Replacements in an antibody Fv against NADPH-dependent 7-cyano-7-deazaguanine reductase

The target was NADPH-dependent 7-cyano-7-deazaguanine reductase: MDIETFPNPNPERNYTIQHIQEEFTSTCPMTGHPDYATVVFSYAPDQICIELKSMKLYLHSYRNKGIFFEAATNKIFEDLYAATKPRWARLETIWRGRGGIRSNVVVEDQQEGYMGPETEPFAG

The starting Fv, with heavy (HC) and light (LC) chains each numbered sequentially, was: VH: QVQLVQSGAEVKKPGSSVKVSCKASGYTFTDYSIEWVRQAPGQGLEWMGIIFPEFGVADYNQRFKGRVTITADESTSTAYMELSSLRSEDTAVYYCARPESDSVIGLGLWGQGTLVTVSS VL: DIVMTQTPLSLSVTPGQPASISCRSSQSLDDIYLPPQVHWYLQKPGQSPQLLIYEASKRLSGVPDRFSGSGSGTDFTLKISRVEAEDVGVYYCMQVEHYRGTFGQGTKLEIK

Predicted starting complex, target first:
């Protein structure tokens, strides 16, 4: 609904798109303190691609929302995956350290029978 | 003191445009979204749109169908709402608002409101 | 678009008595990961709206504990355990889907 898309210009090609939001923020549900992350969404588009302004607005909507790292990553992935219906997708959230612990959360899924991208996505 | 101060009341003719300003002070302007809400006389609140000033990215209630534009100027810590092709039913008090705090998502800080009167 | 329907639209209460305001959404606001994104505001006569309750049940700091919010799915309630003269005004619920907001029609509370 809030996440807009446009037709994939090359639906026959197995290629990979990566969108990086470096200034993602939400809040800790226990303390209310801000948490900061880089959000990396990678996908192999099928019929549709995500519209970038819409993705920005969607991610910024988490500002001031209390949500755990794991829940945020899963929720964002589920929403983007449902919106783009890709051959394959991966979401990684890379959280700024707190109390000596740094956290990365990864969620990945694909259509049945998809063999993965022919090349490594941009994340290292 | 954290506050949003809006421009003064305006009287406009049908078919013209109005641009209401909302100046933020007492906080880092780019840390919060700014939302616009209007209230026609004797009526309820109506959400108009939102801007994230850090990125200049805005979106709008479809009811206004391209008549509203929301912008932000980081250098002056000011958000603007422009409504074009004014009609008499656009007579309303226009509010800007932002989330209460880093930990509270509801709209806790409101401007004083700007009355826009559209009359022939 | 999600529609928020408030009942009653007007409420007249004797001071010291309870009041209850209902807000119903046109679709479920349940979410596995987040509390319901429903907020309650009071607009006192001649004033800008003020936030009372956020995320359905969380009371903003400084709001008296006689105010409480509850609800899930499509049904949300704001309760005032003992109405005081300062509680006069119009109460609005608001849902926010990601970033897009929708207000209920408002409930005018008056003192009998």
């Amino acid at each position: 609904m809030d996440i807009e898309t446009f037709p994939n210009p090359n639906p026959e090609r197995n290629y990979t798109i990566q969108h990086i939001q470096e200034e993602f923020t939400s809040t800790c549900p226990m303390t209310g303190h801000p948490d900061y992350a880089t959000v990396v969404f990678s996908y192999a588009p099928d019929q549709i691609c995500i519209e970038l302004k819409s993705m920005k607005l969607y991610l910024h909507s988490y500002r001031n929302k209390g949500i755990f790292f794991e829940a945020a990553t899963n929720k964002i992935f589920e929403d983007l995956y449902a919106a783009t219906k890709p051959r394959w997708a991966r979401l990684e959230t890379i959280w700024r350290g707190r109390g000596g612990i740094r956290s990365n959360v990864v969620v990945e899924d694909q259509q049945e029978g998809y063999m993965g991208p022919e090349t490594e996505p941009f994340a290292g | 003191q954290v506050q949003l101060v809006q421009s003064g009341a305006e009287v406009k003719k049908p078919g013209s445009s109005v641009k209401v300003s909302c100046k933020a002070s007492g906080y880092t302007f780019t840390d919060y979204s700014i939302e616009w809400v209007r209230q026609a006389p004797g009526q309820g609140l109506e959400w108009m749109g939102i801007i994230f000033p850090e990125f200049g990215v805005a979106d709008y209630n479809q009811r206004f169908k391209g008549r509203v534009t929301i912008t932000a100027d980081e250098s002056t810590s000011t958000a603007y709402m422009e409504l074009s092709s004014l009609r008499s039913e656009d007579t309303a008090v226009y509010y800007c608002a932002r989330p209460e705090s880093d930990s509270v998502i509801g709209l806790g800080l409101w401007g004083q409101g700007t009355l826009v009167t559209v009359s022939s | 678009d999600i529609v928020m329907t408030q009942t009653p639209l007007s409420l007249s209460v004797t001071p010291g008595q309870p009041a209850s305001i209902s807000c119903r959404s046109s679709q479920s606001l349940d979410d596995i990961y987040l509390p319901p994104q429903v907020h309650w505001y009071l607009q006192k006569p001649g004033q800008s709206p003020q936030l009372l309750i956020y995320e359905a049940s969380k009371r903003l700091s400084g709001v008296p504990d006689r105010f409480s919010g509850s609800g899930s799915g499509t049904d949300f309630t704001l309760k005032i355990s003992r109405v005081e003269a300062e509680d006069v005004g119009v109460y609005y619920c608001m849902q926010v889907e990601h970033y897009r907001g929708t207000f209920g029609q408002g409930t005018k509370l008056e003192i009998k």

All structures and binding effects here were computed rather than measured, and they may be mistaken.

The first step was HC F55D in CDR-H2, where the phenylalanine had rested against target Glu23 and His60. Computed binding went up sharply, and the replacement was kept. The aspartate still touched His60, now with a hydrogen bond, and formed a salt bridge with target Lys56. Elsewhere, LC His98 gained contact with target Met1. A carboxylate probably suited the polar patch around His60 better than a nonpolar ring.

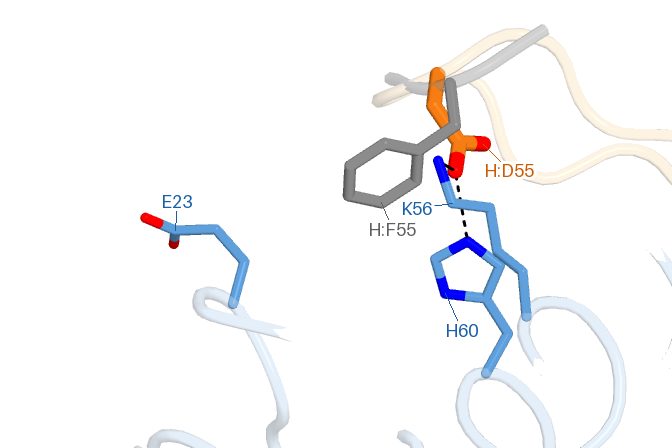
HC F55D, with the old side chain in gray, the new one in orange, and target Glu23, Lys56 and His60 in blue. These views use one predicted model apiece and draw its polar contacts as dashes; some don't hold up in repeat predictions, and the text doesn't count them.

Next, HC D55N replaced the aspartate that bonded to target Lys56 and His60. This was a far poorer predicted binder than the best design so far, so the aspartate stayed. The variant could not be placed reliably on the target. Since asparagine is similar in size but neutral, the negative charge seemed to matter.

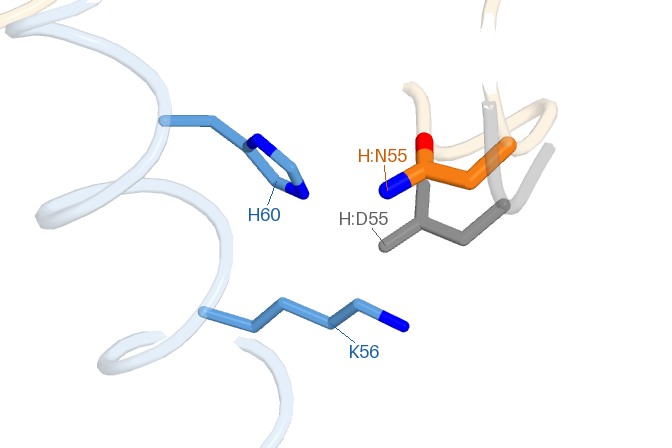
HC D55N beside target Lys56 and His60.

HC D55Y exchanged the same partner of target Lys56 and His60 for tyrosine. Computed binding fell steeply, again without a trustworthy binding geometry. A hydroxyl on a bulky ring was apparently no substitute for a compact carboxylate.

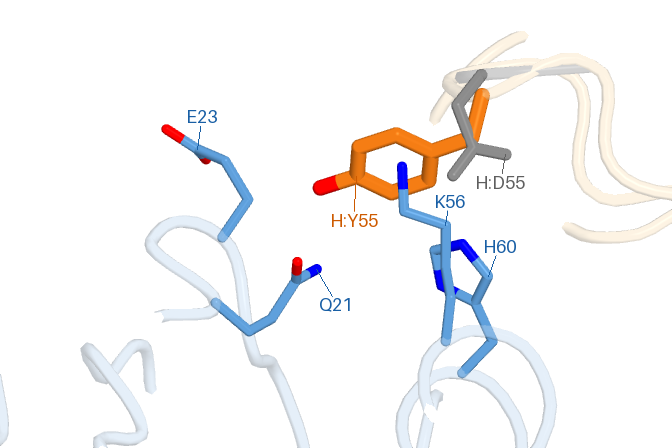
HC D55Y laid onto the earlier design's pose, with target Gln21, Glu23, Lys56 and His60.

Further along CDR-H2, HC D59K reversed the charge of an aspartate that lay against target Leu57. The result was a much poorer predicted binder and was dropped. No dependable complex emerged, so repulsion from the lysines on that target helix was only a possible explanation.

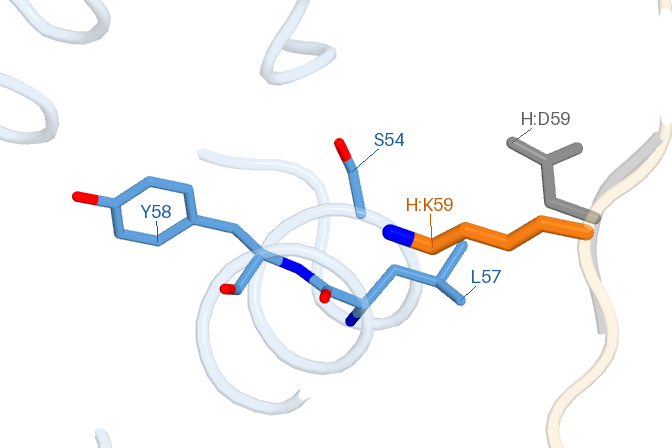
HC D59K overlaid on the earlier design's pose, near target Ser54, Leu57 and Tyr58.

LC A56T changed a CDR-L2 alanine that had no consistent contact with the target. Computed binding was essentially unchanged, and the alanine was retained. Threonine made no lasting contact either, which probably explained the indifference.

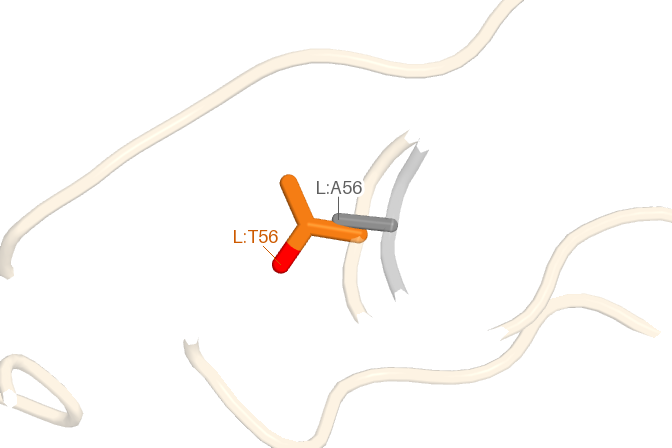
LC A56T, with no target residue near enough to draw.

In CDR-H3, HC P99Q replaced a proline that only grazed target Asn64. Computed binding went down, and the proline stayed. The glutamine lay against Asn64 and hydrogen-bonded to it, while HC Ile105 lost its contact there. Proline restricts the backbone, and its hold on the loop's shape may have been worth more than the added bond.

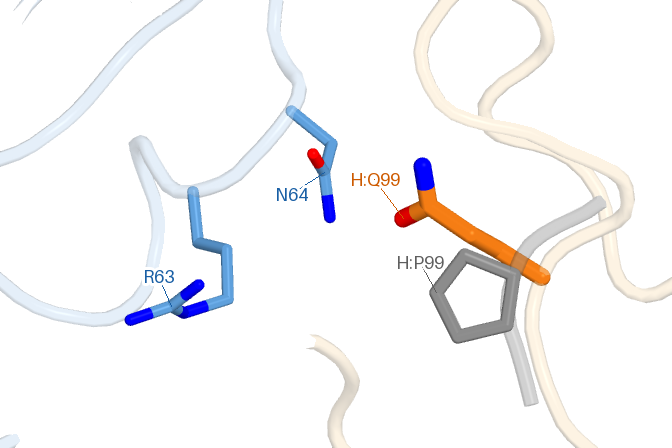
HC P99Q with target Arg63 and Asn64.

In the same loop, HC I105P replaced an isoleucine that touched target Asn64 and Lys65. This was a better predicted binder and became the best design so far, carrying HC F55D as well. The proline only brushed Asn64, but LC Gln37 now reached target Lys65, and LC Arg100 reached target Met1. A smaller, more rigid residue may have steadied the loop or let the light chain settle closer.

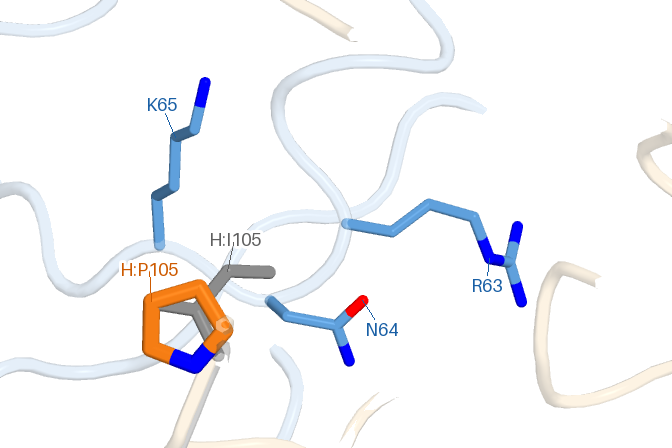
HC I105P near target Arg63, Asn64 and Lys65.

Back in CDR-H2, HC V57M lengthened a side chain that sat against target Lys53 and Leu57. Computed binding held about level, so the valine remained. Methionine kept those contacts and extended to target Lys56 and His60. The cost of ordering a flexible side chain may have offset the extra contact.

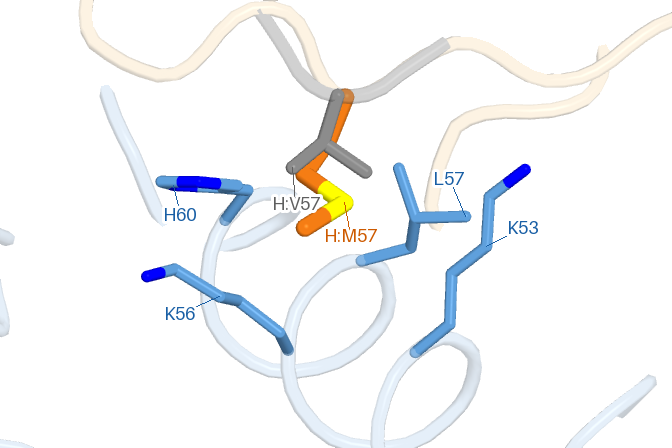
HC V57M with target Lys53, Lys56, Leu57 and His60.

HC S103T added a methyl group to a CDR-H3 serine resting on target Gly32. It gave a poorer predicted binder and was set aside. Threonine touched target Thr27 as well as Gly32, so the contacts did not explain the decline. Branching next to the backbone may have strained the loop.

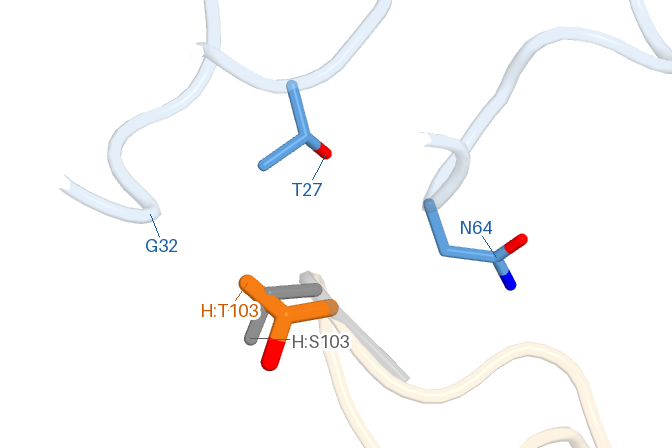
HC S103T beside target Thr27, Gly32 and Asn64.

The next step, HC V57I, enlarged the valine lying on target Lys53 and Leu57. Computed binding barely moved, and the replacement was not kept. Isoleucine added contact with target Lys56, but as with methionine, covering more of this helix seemed to bring no benefit.

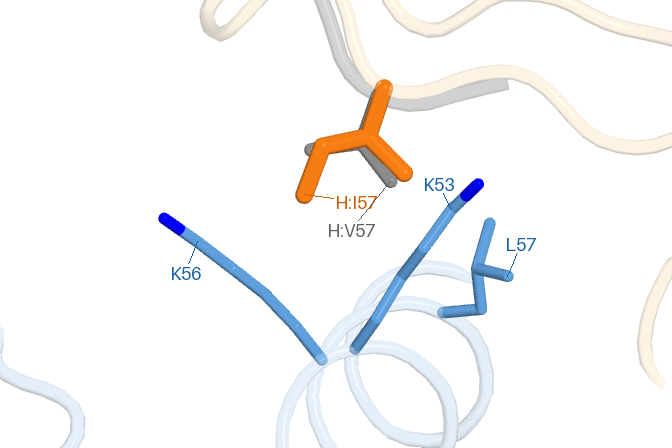
HC V57I with target Lys53, Lys56 and Leu57.

HC D55Q replaced the aspartate that, in the best design so far, touched and hydrogen-bonded to target His60 but no longer showed the salt bridge to target Lys56. Computed binding declined, and the aspartate stayed. Glutamine touched His60 without the hydrogen bond, and target Arg63 switched its salt bridge from HC Glu54 to HC Asp31. The longer, neutral side chain probably matched neither the charge nor the geometry favored here.

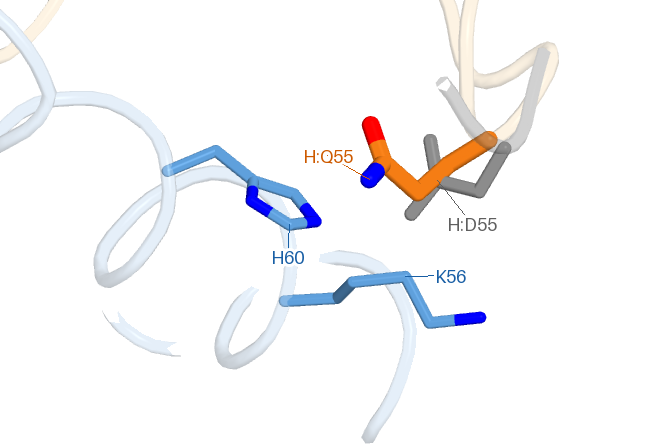
HC D55Q near target Lys56 and His60.

In CDR-L1, LC Y33N replaced a tyrosine that lay along target Ala71, Asn74, Lys75 and Glu78 and hydrogen-bonded to Glu78. The variant was a far poorer predicted binder and was discarded. Asparagine touched target Ile67, Ala71 and Lys75 but missed Asn74 and Glu78. LC Leu34 also lost Lys75, and contacts around target Met1 shifted. The short amide apparently could not span the helix face as the ring had.

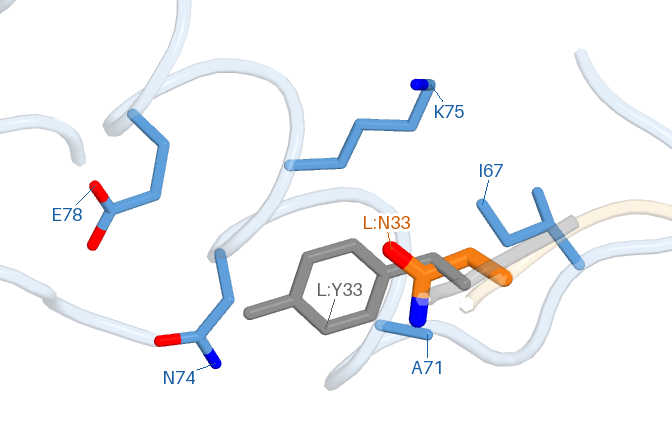
LC Y33N with target Ile67, Ala71, Asn74, Lys75 and Glu78.

LC Y33V put valine in place of that same tyrosine, the partner of target Glu78 and its helix. Computed binding went down, so the tyrosine remained. Valine reached the same target residues as asparagine, and LC Glu97 and LC Arg100 lost target Met1. Its nonpolar surface may have made the loss milder than with asparagine, but both results pointed to a need for tyrosine's reach and perhaps its hydroxyl.

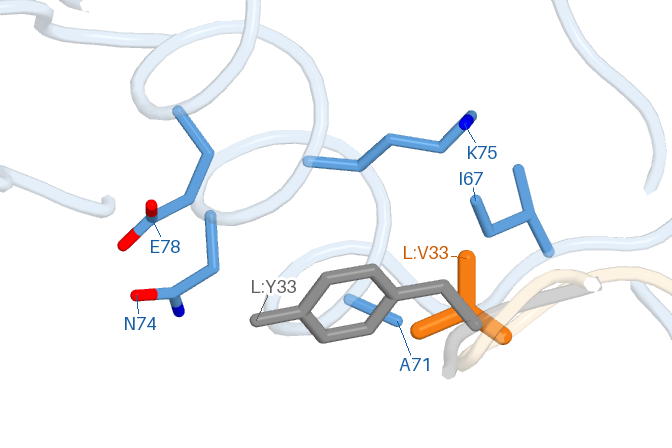
LC Y33V beside target Ile67, Ala71, Asn74, Lys75 and Glu78.

HC S103D introduced a charge at the serine touching target Gly32. The variant was about as good a predicted binder, and the serine was retained. Aspartate kept the Gly32 contact. Because it is also larger than serine, threonine's difficulty more likely came from its branching than from size alone.

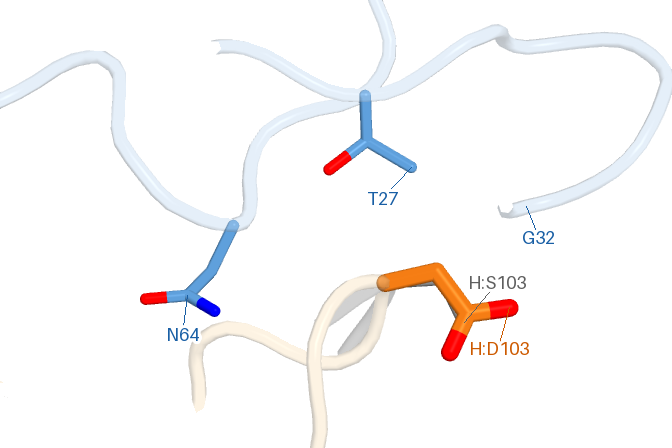
HC S103D near target Thr27, Gly32 and Asn64.

In CDR-L3, LC H98Q replaced a histidine that touched target Met1 and Tyr58 and made a backbone hydrogen bond to target Lys65. Computed binding stayed much the same, and the histidine was kept. Glutamine preserved the Tyr58 contact and the backbone bond. The loop let go of Met1, while LC Arg100 gained a salt bridge with target Asp2, suggesting that contacts at the target's N-terminus were interchangeable.

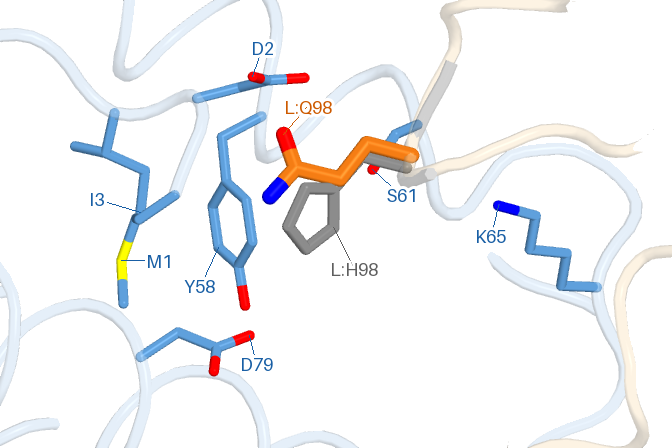
LC H98Q with target residues including Met1, Asp2, Tyr58 and Lys65.

HC D55Y was then tried with HC Pro105 present, again removing the aspartate hydrogen-bonded to target His60. It made a poorer predicted binder and was not adopted. Tyrosine lay against His60 without bonding to it. LC Arg100 moved from target Met1 to a salt bridge with target Asp2, which also came near the like charge of LC Glu97. Losing the carboxylate was again the likeliest cause.

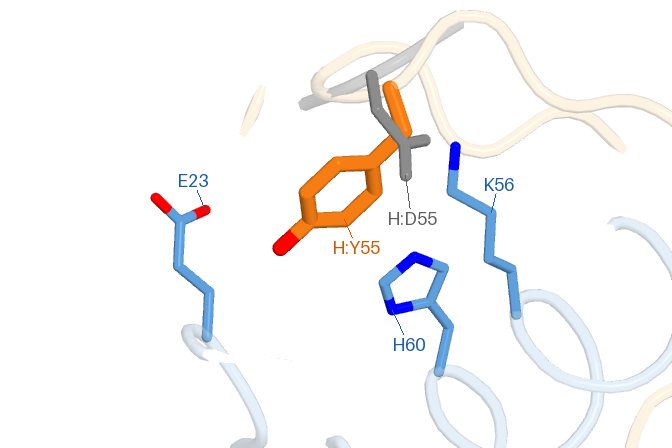
HC D55Y beside target Glu23, Lys56 and His60.

LC E97N replaced a CDR-L3 glutamate that touched target Met1 and hydrogen-bonded to its backbone. Computed binding showed no clear change, and the glutamate stayed. Asparagine bonded to target Asp2 instead, and LC Arg100 lost Met1. This looked like another even trade at the N-terminus.

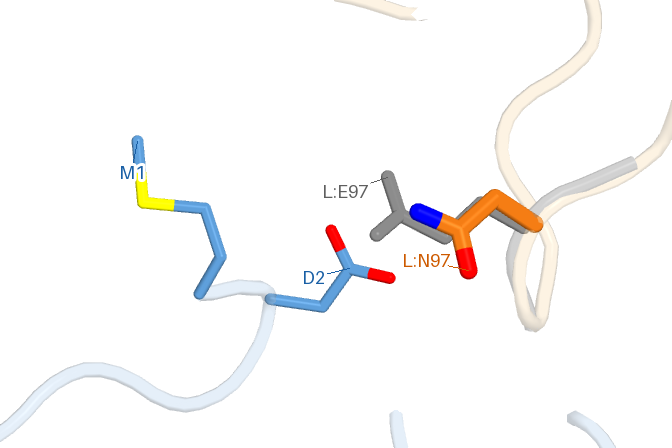
LC E97N with target Met1 and Asp2.

The best design overall carried HC F55D and HC I105P. It was a far better predicted binder than the start, with moderate confidence in its modelled interface. Its sequence was: VH: QVQLVQSGAEVKKPGSSVKVSCKASGYTFTDYSIEWVRQAPGQGLEWMGIIFPEDGVADYNQRFKGRVTITADESTSTAYMELSSLRSEDTAVYYCARPESDSVPGLGLWGQGTLVTVSS VL: DIVMTQTPLSLSVTPGQPASISCRSSQSLDDIYLPPQVHWYLQKPGQSPQLLIYEASKRLSGVPDRFSGSGSGTDFTLKISRVEAEDVGVYYCMQVEHYRGTFGQGTKLEIK

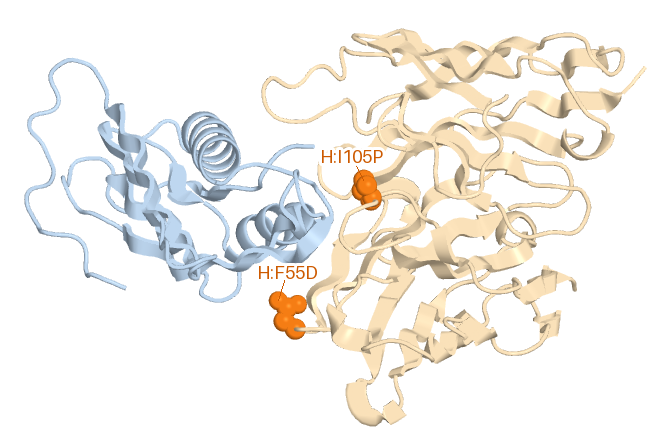
The whole final complex, with the target in pale blue, the binder in pale orange, and HC Asp55 and HC Pro105 as orange spheres.

Against this target, the predictions favored a short, acidic side chain at HC 55 beside target His60, and tyrosine at LC 33 to lie along the target helix and bond to Glu78. In CDR-H3 they preferred proline at HC 99 and HC 105, probably for loop shape, and serine or aspartate at HC 103. Valine sufficed at HC 57, while LC 97 and LC 98 tolerated the amides tried. HC Phe52, LC Leu34 and LC Tyr99 also supplied packing, and HC Glu54 and LC Asp31 formed salt bridges with target Arg63 and Lys75 respectively, though none of these was varied. The predictions disfavored aromatic or amide side chains at HC 55, lysine in place of HC Asp59, threonine at HC 103 and small residues at LC 33. Additional contacts alone were no assurance of better computed binding.